Interviewer: The target is Mediator of RNA polymerase II transcription subunit 11: MATYSLANERLRALEDIEREIGAILQNAGTVILELSKEKSNERLLDRQAAAFTASVQHVEAELSAQIRYLTQPPCAIMDSHSRKK

The starting antibody Fv, numbered sequentially along each chain (H: heavy, L: light, target unprefixed), is: VH: QVQLQQPGTELVNPGASLKMSCKTSGYSFTAYFMHWVKQTPGQGLEWIGAILPLTGLISYSQKFKGKATLTTDTSSSTAYMQLSSLTSEDSAVYYCARNEKLALAYWGQGTSVTVSS VL: QIVLTQSPSSLAVSVGEKVTLSCKSSQSLVLFLSQKNALAWYQQKSGRSPKLLLHWASTRASGVPDRFTGSGSGTDFTLTISSVKAEDLAVYYCQQQLGYSITFGGGTKLEIK

This is the structural model for those sequences.
């Protein structure tokens, strides 16, 4: 029960990371499209750059947490279900 | 320039729910996590949770799961926290704070909540 | 859960003295790509909101005097006030954000003699 629940929480965290990475890629696409214009909307670009930077920092932080969880001694990680992600 | 405005004081009855606001201005509301922090007298800072309006991602401290609910209203650039089933232990100052560079760079002035007997 | 342990819990010093505050993390706070530390320091004066002093362990926030310096990496971090002023009377907190979640240290209360 507890081992299975911990594994589900880890998978949920990885799914949240995947969703935020998806948002990062969409934001990058928006920036690229705006930069291709003759006159770029500077306010829009600043907003999208801030969002991009913030999301990358949070994804790096959450991935760092997940990496440390997966490299902990087995007794600290009951299921130790680290899979390729 | 960046401003987070919170109501100063809330007096509520035990057992009730309270939804408090954090009205923002001066930045792109959807691009940054909004965090909520509790501080009781004589205690330090306790993290409650955070919400990213852009994606709807929410993270709660285990202690506050089931107690706190975080929402946003993008049209008014306002973040909300609802506390349920209030008791005297919920009497505290509650801050909203905007995340930047993995730190809380901007803080509201705090909402002082008193749960009357 | 990552635990931050601050020491001392309180201290009193004279104006002009050097103060060193400790924050120890139960886990490394190093970010795997940027190699920055997800550690911040705050100052909170009585009746006021916390104020960000440092982020990434050692980078001063805008407007913070250079007498406040941060050092350390991994699990051991230090906030140093090189020459304490009367206005530095406050509680000092460290904070980690290795992930989407945050924890705070218990705080160090700095008093001026």
């Amino acid at each position: 029960m507890a081992t299975y629940s911990l594994a589900n929480e880890r998978l949920r965290a990885l799914e949240d990371i995947e969703r935020e990475i998806g948002a990062i890629l969409q934001n990058a696409g928006t920036v690229i499209l705006e930069l291709s214009k003759e006159k770029s909307n500077e306010r829009l670009l600043d907003r999208q750059a801030a969002a991009f930077t913030a999301s990358v920092q949070h994804v790096e932080a959450e991935l760092s947490a997940q990496i440390r969880y997966l490299t902990q001694p087995p007794c600290a990680i009951m299921d130790s279900h680290s899979r390729k992600k | 320039q960046v401003q987070l405005q919170q109501p100063g004081t809330e007096l509520v009855n035990p057992g009730a729910s309270l939804k408090m606001s954090c009205k923002t201005s001066g930045y792109s509301f959807t691009a940054y996590f909004m965090h909520w922090v509790k501080q009781t007298p004589g205690q330090g800072l306790e993290w409650i949770g955070a919400i990213l309006p852009l994606t709807g991602l929410i993270s709660y401290s285990q202690k506050f799961k089931g107690k706190a609910t975080l929402t946003t209203d993008t049209s008014s650039s306002t973040a909300y926290m609802q506390l349920s089933s209030l008791t005297s232990e919920d009497s505290a100052v509650y801050y909203c704070a905007r995340n930047e560079k993995l730190a809380l760079a901007y803080w509201g002035q705090g909402t002082s909540v008193t749960v009357s007997s | 859960q990552i635990v931050l342990t601050q020491s001392p819990s309180s201290l009193a010093v004279s104006v002009g003295e050097k103060v060193t505050l400790s924050c120890k993390s139960s886990q490394s706070l190093v970010l795997f790509l940027s190699q920055k530390n997800a550690l911040a320091w705050y100052q909170q004066k009585s009746g006021r909101s916390p104020k960000l002093l440092l982020h990434w362990a050692s980078t001063r926030a805008s407007g913070v005097p250079d007498r406040f310096t941060g050092s350390g990496s991994g699990t051991d971090f230090t906030l140093t006030i090189s020459s304490v002023k009367a206005e530095d009377l406050a509680v000092y907190y460290c904070q980690q954000q290795l992930g989407y979640s945050i924890t705070f240290g218990g705080g160090t209360k700095l008093e001026i003699k």

Designer: Every structure and binding outcome here is predicted, not measured.

Interviewer: Would L:S34V with L:L98E be worth keeping?

Designer: No, predicted binding declines sharply. L:Ser34 hydrogen-bonds to Glu60, and L:Leu98 rests against Ala65. The mutant cannot be placed reliably, but removing a hydroxyl and putting charge against alanine could both hurt.

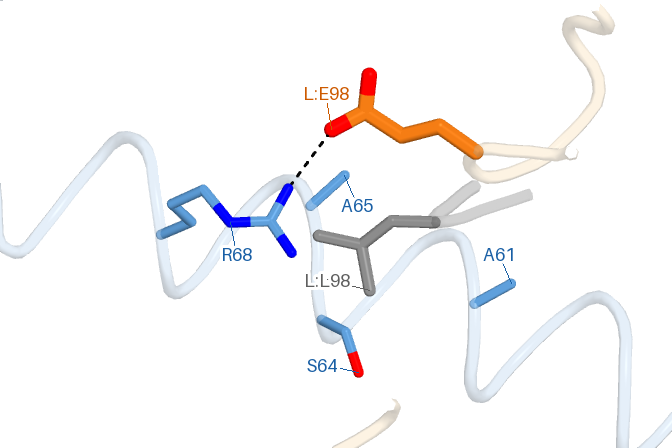
L:L98E near Ala61, Ser64, Ala65 and Arg68, with the old side chain gray, the new orange and target residues blue. In every panel, a dashed line is a polar contact in that particular model; only those that persist from model to model count as bonds in the text.

Interviewer: If I introduce H:L52F and H:K101S, does binding go down?

Designer: No, it is predicted to rise greatly, making this the working design. In CDR-H2, H:Leu52 only grazes Glu20, whereas H:Phe52 lies against Ala51, and H:Thr55 gains a hydrogen bond to Glu20. H:Ser101, like the lysine, just brushes Gln57. The ring may cover the small alanine better, though neither substitution is isolated.

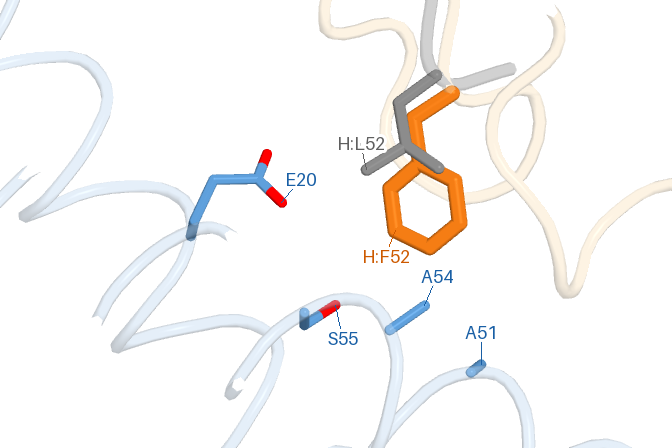
H:L52F near Glu20, Ala51, Ala54 and Ser55.

Interviewer: How would a binder carrying H:L54N and H:L102F fare?

Designer: Likely far worse than the working design. H:Leu54 skims Ala51, while H:Leu102 in CDR-H3 sits against Gln57 and His58. Phenylalanine might crowd that spot, but there is no dependable model to show it.

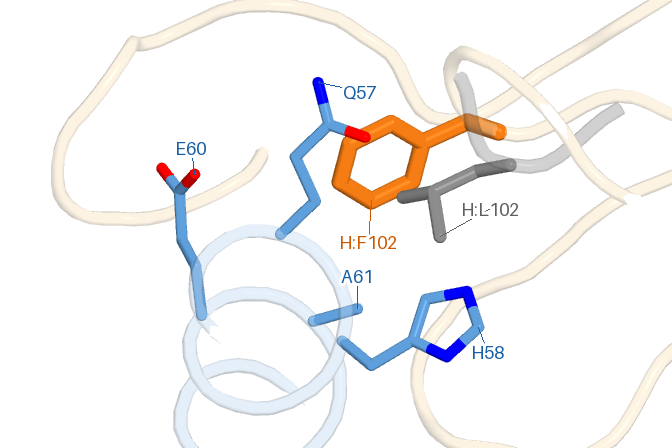
H:L102F near Gln57, His58, Glu60 and Ala61.

Interviewer: Should I expect H:F52L with H:S101E to leave binding intact?

Designer: Expect a large change for the worse. The ring's contact with Ala51 goes, as does the bond from H:Thr55 to Glu20, while H:Glu101 still hardly reaches Gln57. That suggests H:Phe52 matters, although the new charge may contribute.

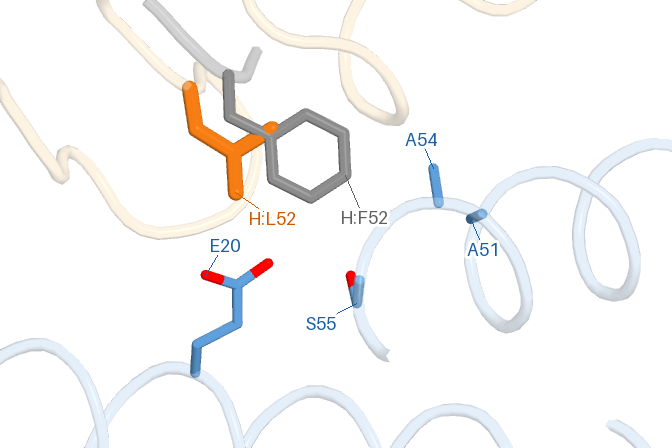
H:F52L near Glu20, Ala51, Ala54 and Ser55.

Interviewer: Would the L:V30W, L:G99N mutant bind better or worse?

Designer: Far worse, by prediction, with no trustworthy placement. L:Val30 bonds to Arg68 through its backbone, and L:Gly99 lies close to His58, Ala61 and Glu62. Larger side chains may distort these loops.

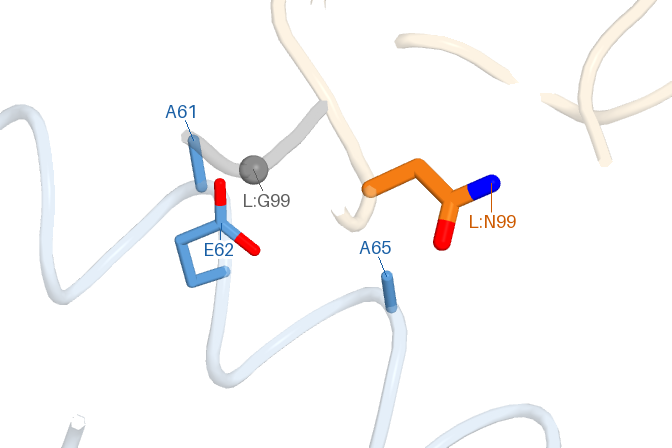
L:G99N near Ala61, Glu62 and Ala65.

Interviewer: Are H:A105D and L:F32I worth adopting?

Designer: No, modelled binding declines steeply. L:Phe32 in CDR-L1 spans Glu60, Leu63, Ser64 and Ile67; isoleucine keeps only Ser64 and Ile67. H:Thr55 also loses Glu20. Neither H:Ala105 nor H:Asp105 steadily touches the target, so any effect there is probably indirect.

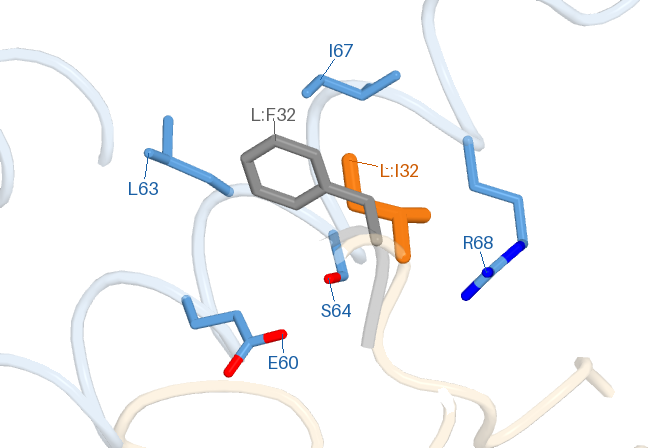
L:F32I near Glu60, Leu63, Ser64 and Ile67.

Interviewer: So if I introduce L:F32K and L:L98I, does binding drop?

Designer: Yes, heavily in the prediction. The mutant's position is uncertain, but lysine may suit the nonpolar Leu63 and Ile67 poorly, and isoleucine may fit Ala65 differently from leucine.

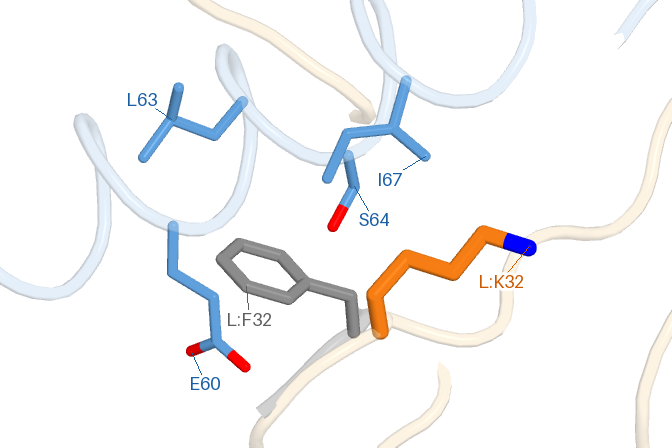
L:F32K near Glu60, Leu63, Ser64 and Ile67.

Interviewer: Were the binder to carry H:A31Y and H:Y32W, how would it fare?

Designer: Likely worse. In CDR-H1, H:Tyr31 keeps Ala51 but trades Ala50 for Gln48, and H:Trp32 spreads from Ala50 onto Ala51 and Ala54. However, H:Ser28 loses Arg47 and H:Thr55 loses Glu20, so the bulk may displace neighbouring contacts.

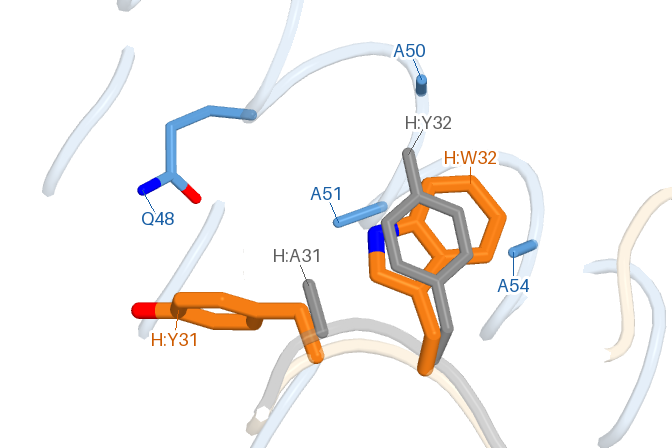
H:A31Y and H:Y32W near Gln48, Ala50, Ala51 and Ala54, with the old binder laid onto the new pose.

Interviewer: Would H:L57E with L:F32L leave binding intact or change it?

Designer: Change it for the worse, as modelled. H:Leu57 touches Glu20, so glutamate there brings like charges together, probably repelling. H:Thr55 loses Glu20 too, and L:Leu32 gives up Glu60 and Leu63.

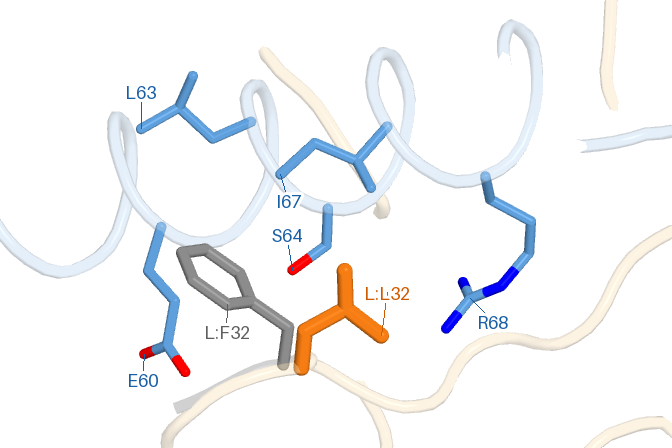
L:F32L near Glu60, Leu63, Ser64 and Ile67.

Interviewer: Is binding better or worse with H:L54H and L:S34W?

Designer: Predicted to be worse. H:His54 gains a hydrogen bond to Asn27 and firmer contact with Ala51. L:Trp34 keeps the backbone bond to Glu60 but replaces serine's side-chain bond with packing, a loss that may outweigh those gains.

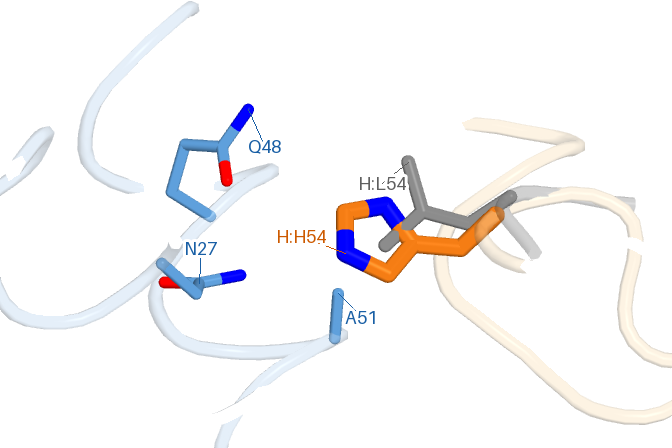
H:L54H near Asn27, Gln48 and Ala51.

Interviewer: Would H:T55K with H:N99T be worth keeping?

Designer: No, computed binding declines. H:Lys55 leaves Glu20 for Ala23, forming no salt bridge despite the opposite charges. H:Thr99 loses asparagine's faint contact with His58, and H:Leu102 slips off that histidine too, perhaps loosening the centre of the interface.

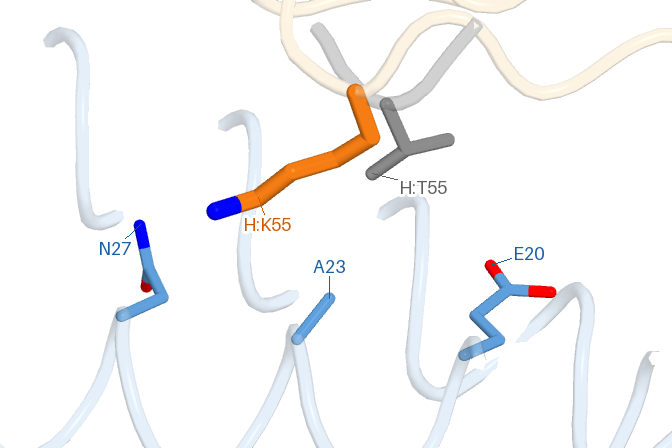
H:T55K near Glu20, Ala23 and Asn27.

Interviewer: If I pair H:T55K with H:F52L, does binding go down?

Designer: Yes, the predicted drop is large. H:Lys55 bonds to Gln26 but again abandons Glu20, and H:Leu52 has no stable contact where phenylalanine covers Ala51. This again hints that the ring matters.

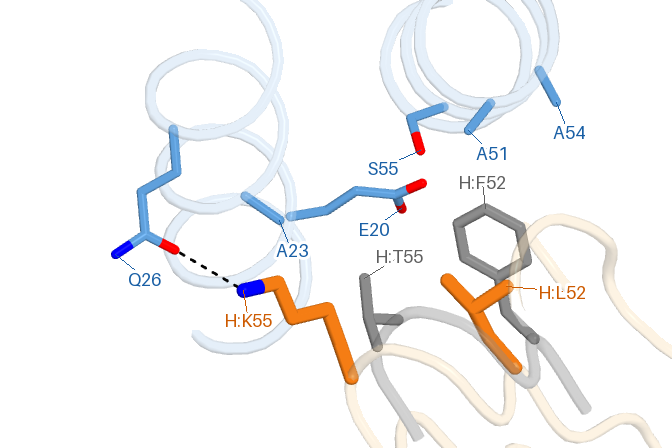
H:T55K and H:F52L near Glu20, Ala23, Gln26 and Ala51.

Interviewer: How would H:F33Y with L:F32L fare?

Designer: Likely better, and it becomes the working design. H:Tyr33 keeps the ring against His58 and adds a hydrogen bond to Glu20. L:Tyr100 also bonds to Glu20, while H:Thr55 lets go. L:Leu32 retains Ser64 and Ile67 but sheds Glu60 and Leu63. The new hydroxyl plausibly drives the gain, though it is never tested alone.

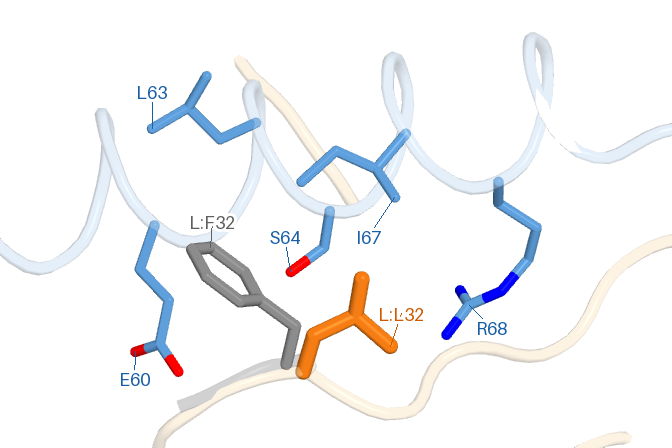
L:F32L near Glu60, Leu63, Ser64 and Ile67.

Interviewer: Should I expect L:L31K and L:L98A to change binding?

Designer: Yes, expect it to worsen greatly. L:Leu31 lies against Glu60 and Ala61, and L:Leu98 against Ala65. No reliable complex emerges, but both substitutions may remove nonpolar cover from these alanines.

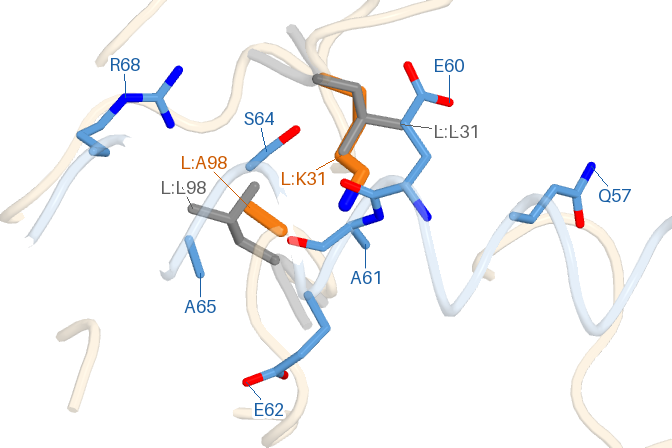
L:L31K and L:L98A near Glu60, Ala61 and Ala65, with the mutant laid onto the earlier design's pose.

Interviewer: Would the H:L54F, H:T55M mutant bind better or worse?

Designer: Better, by prediction, so both join the working design. H:Leu54 only skims Asn27 and Ala51, whereas phenylalanine settles against both and Gln48. H:Thr55 by now merely grazes Ala23, while methionine stretches along Arg19, Glu20 and Ala23. Both seem to fill loosely occupied space.

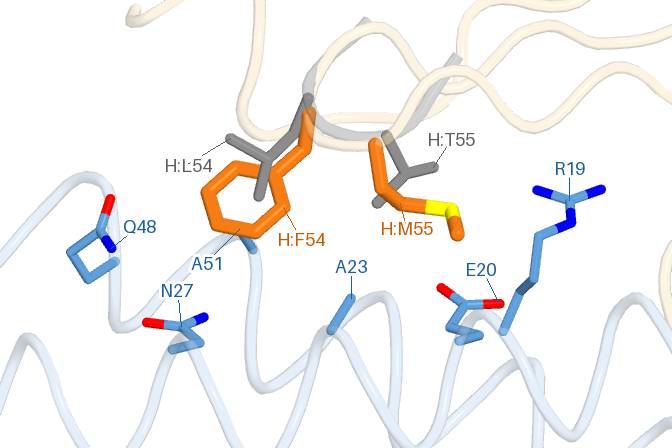
H:L54F and H:T55M near Arg19, Glu20, Ala23, Asn27, Gln48 and Ala51.

Interviewer: Are H:A31L and L:V30S worth adopting?

Designer: No, predicted binding falls sharply. H:Ala31 nestles against Arg47, Ala50 and Ala51; leucine keeps only Ala51. H:Tyr32 loses Ala50, H:Phe52 loses Ala51 and H:Phe54 loses Asn27. L:Ser30 preserves the backbone bond to Arg68, so crowding by H:Leu31 seems the likelier cause.

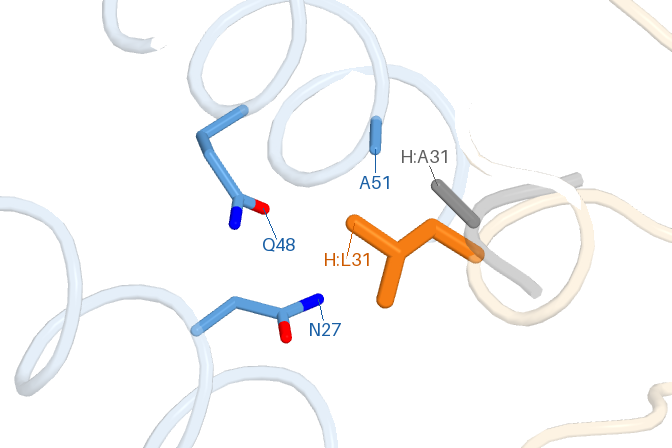
H:A31L near Asn27, Gln48 and Ala51, with the old binder laid onto the new pose.

Interviewer: If I introduce L:L31Y and L:L32F, does binding go down?

Designer: Yes, it is computed to drop steeply, leaving no credible placement. L:Phe32 fits against Ser64 and Ile67 in earlier designs, so suspicion falls on tyrosine being too bulky where L:Leu31 meets Glu60 and Ala61.

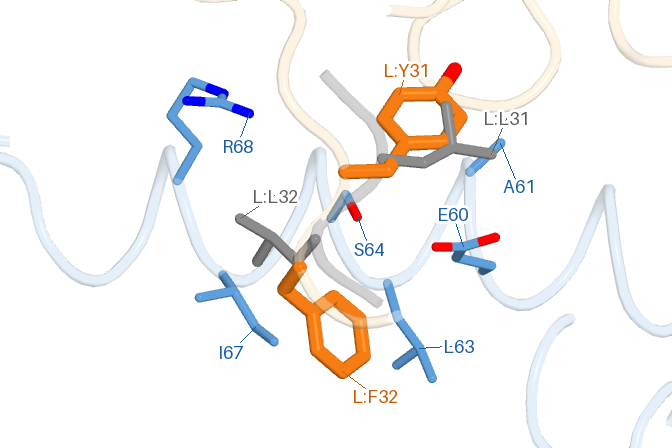
L:L32F and L:L31Y near Glu60, Ala61, Leu63, Ser64 and Ile67.

Interviewer: Were the binder to carry H:F54V and L:Q97W, how would it fare?

Designer: Likely far worse. The structure is uncertain, but valine probably cannot match the ring's reach across Asn27, Gln48 and Ala51, and tryptophan may disrupt the hydrogen bond from L:Gln97 to His58.

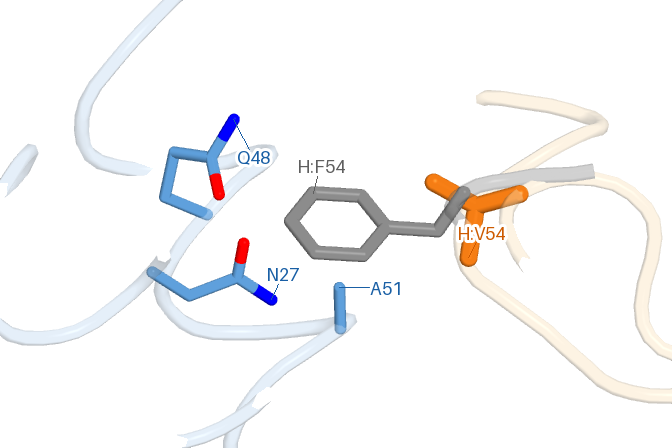
H:F54V near Asn27, Gln48 and Ala51.

Interviewer: Which design comes out best overall?

Designer: The one carrying H:F33Y, H:L52F, H:L54F, H:T55M, H:K101S and L:F32L. It is predicted to bind far better than the start, with a confidently modelled interface: VH: QVQLQQPGTELVNPGASLKMSCKTSGYSFTAYYMHWVKQTPGQGLEWIGAIFPFMGLISYSQKFKGKATLTTDTSSSTAYMQLSSLTSEDSAVYYCARNESLALAYWGQGTSVTVSS VL: QIVLTQSPSSLAVSVGEKVTLSCKSSQSLVLLLSQKNALAWYQQKSGRSPKLLLHWASTRASGVPDRFTGSGSGTDFTLTISSVKAEDLAVYYCQQQLGYSITFGGGTKLEIK

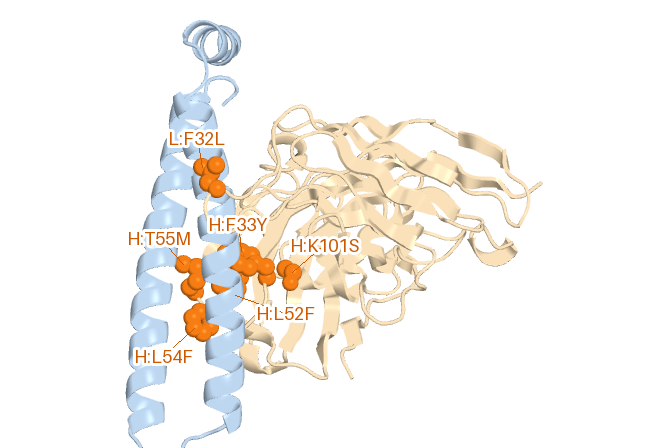
The final complex, with the target pale blue, the binder pale orange and side chains differing from the start as orange spheres.

Interviewer: What does this target want from a binder?

Designer: The predictions favor nonpolar cover over its alanine-rich helices, with hydrogen bonds to the nearby glutamates. Because substitutions come in pairs, individual preferences remain inferences.

On the heavy chain, that means aromatic H:Phe52 and H:Phe54 around Ala51, flexible H:Met55 along Ala23, and H:Tyr33 linking His58 with Glu20, while H:Ala31 stays small.

On the light chain, they favor L:Leu31, L:Leu32 and L:Leu98 against Ala61, Ile67 and Ala65 respectively. Polar side chains supply hydrogen bonds: L:Ser34 to Glu60, L:Gln97 to His58 and L:Tyr100 to Glu20. The CDR-L1 backbone holds Glu60, Ser64 and Arg68.

They disfavor charge at those leucine positions, an acid facing Glu20, lysine at H:55, and extra bulk at H:31, L:31 or L:34. Larger side chains appear most useful where contact is loose and their neighbours can stay in place.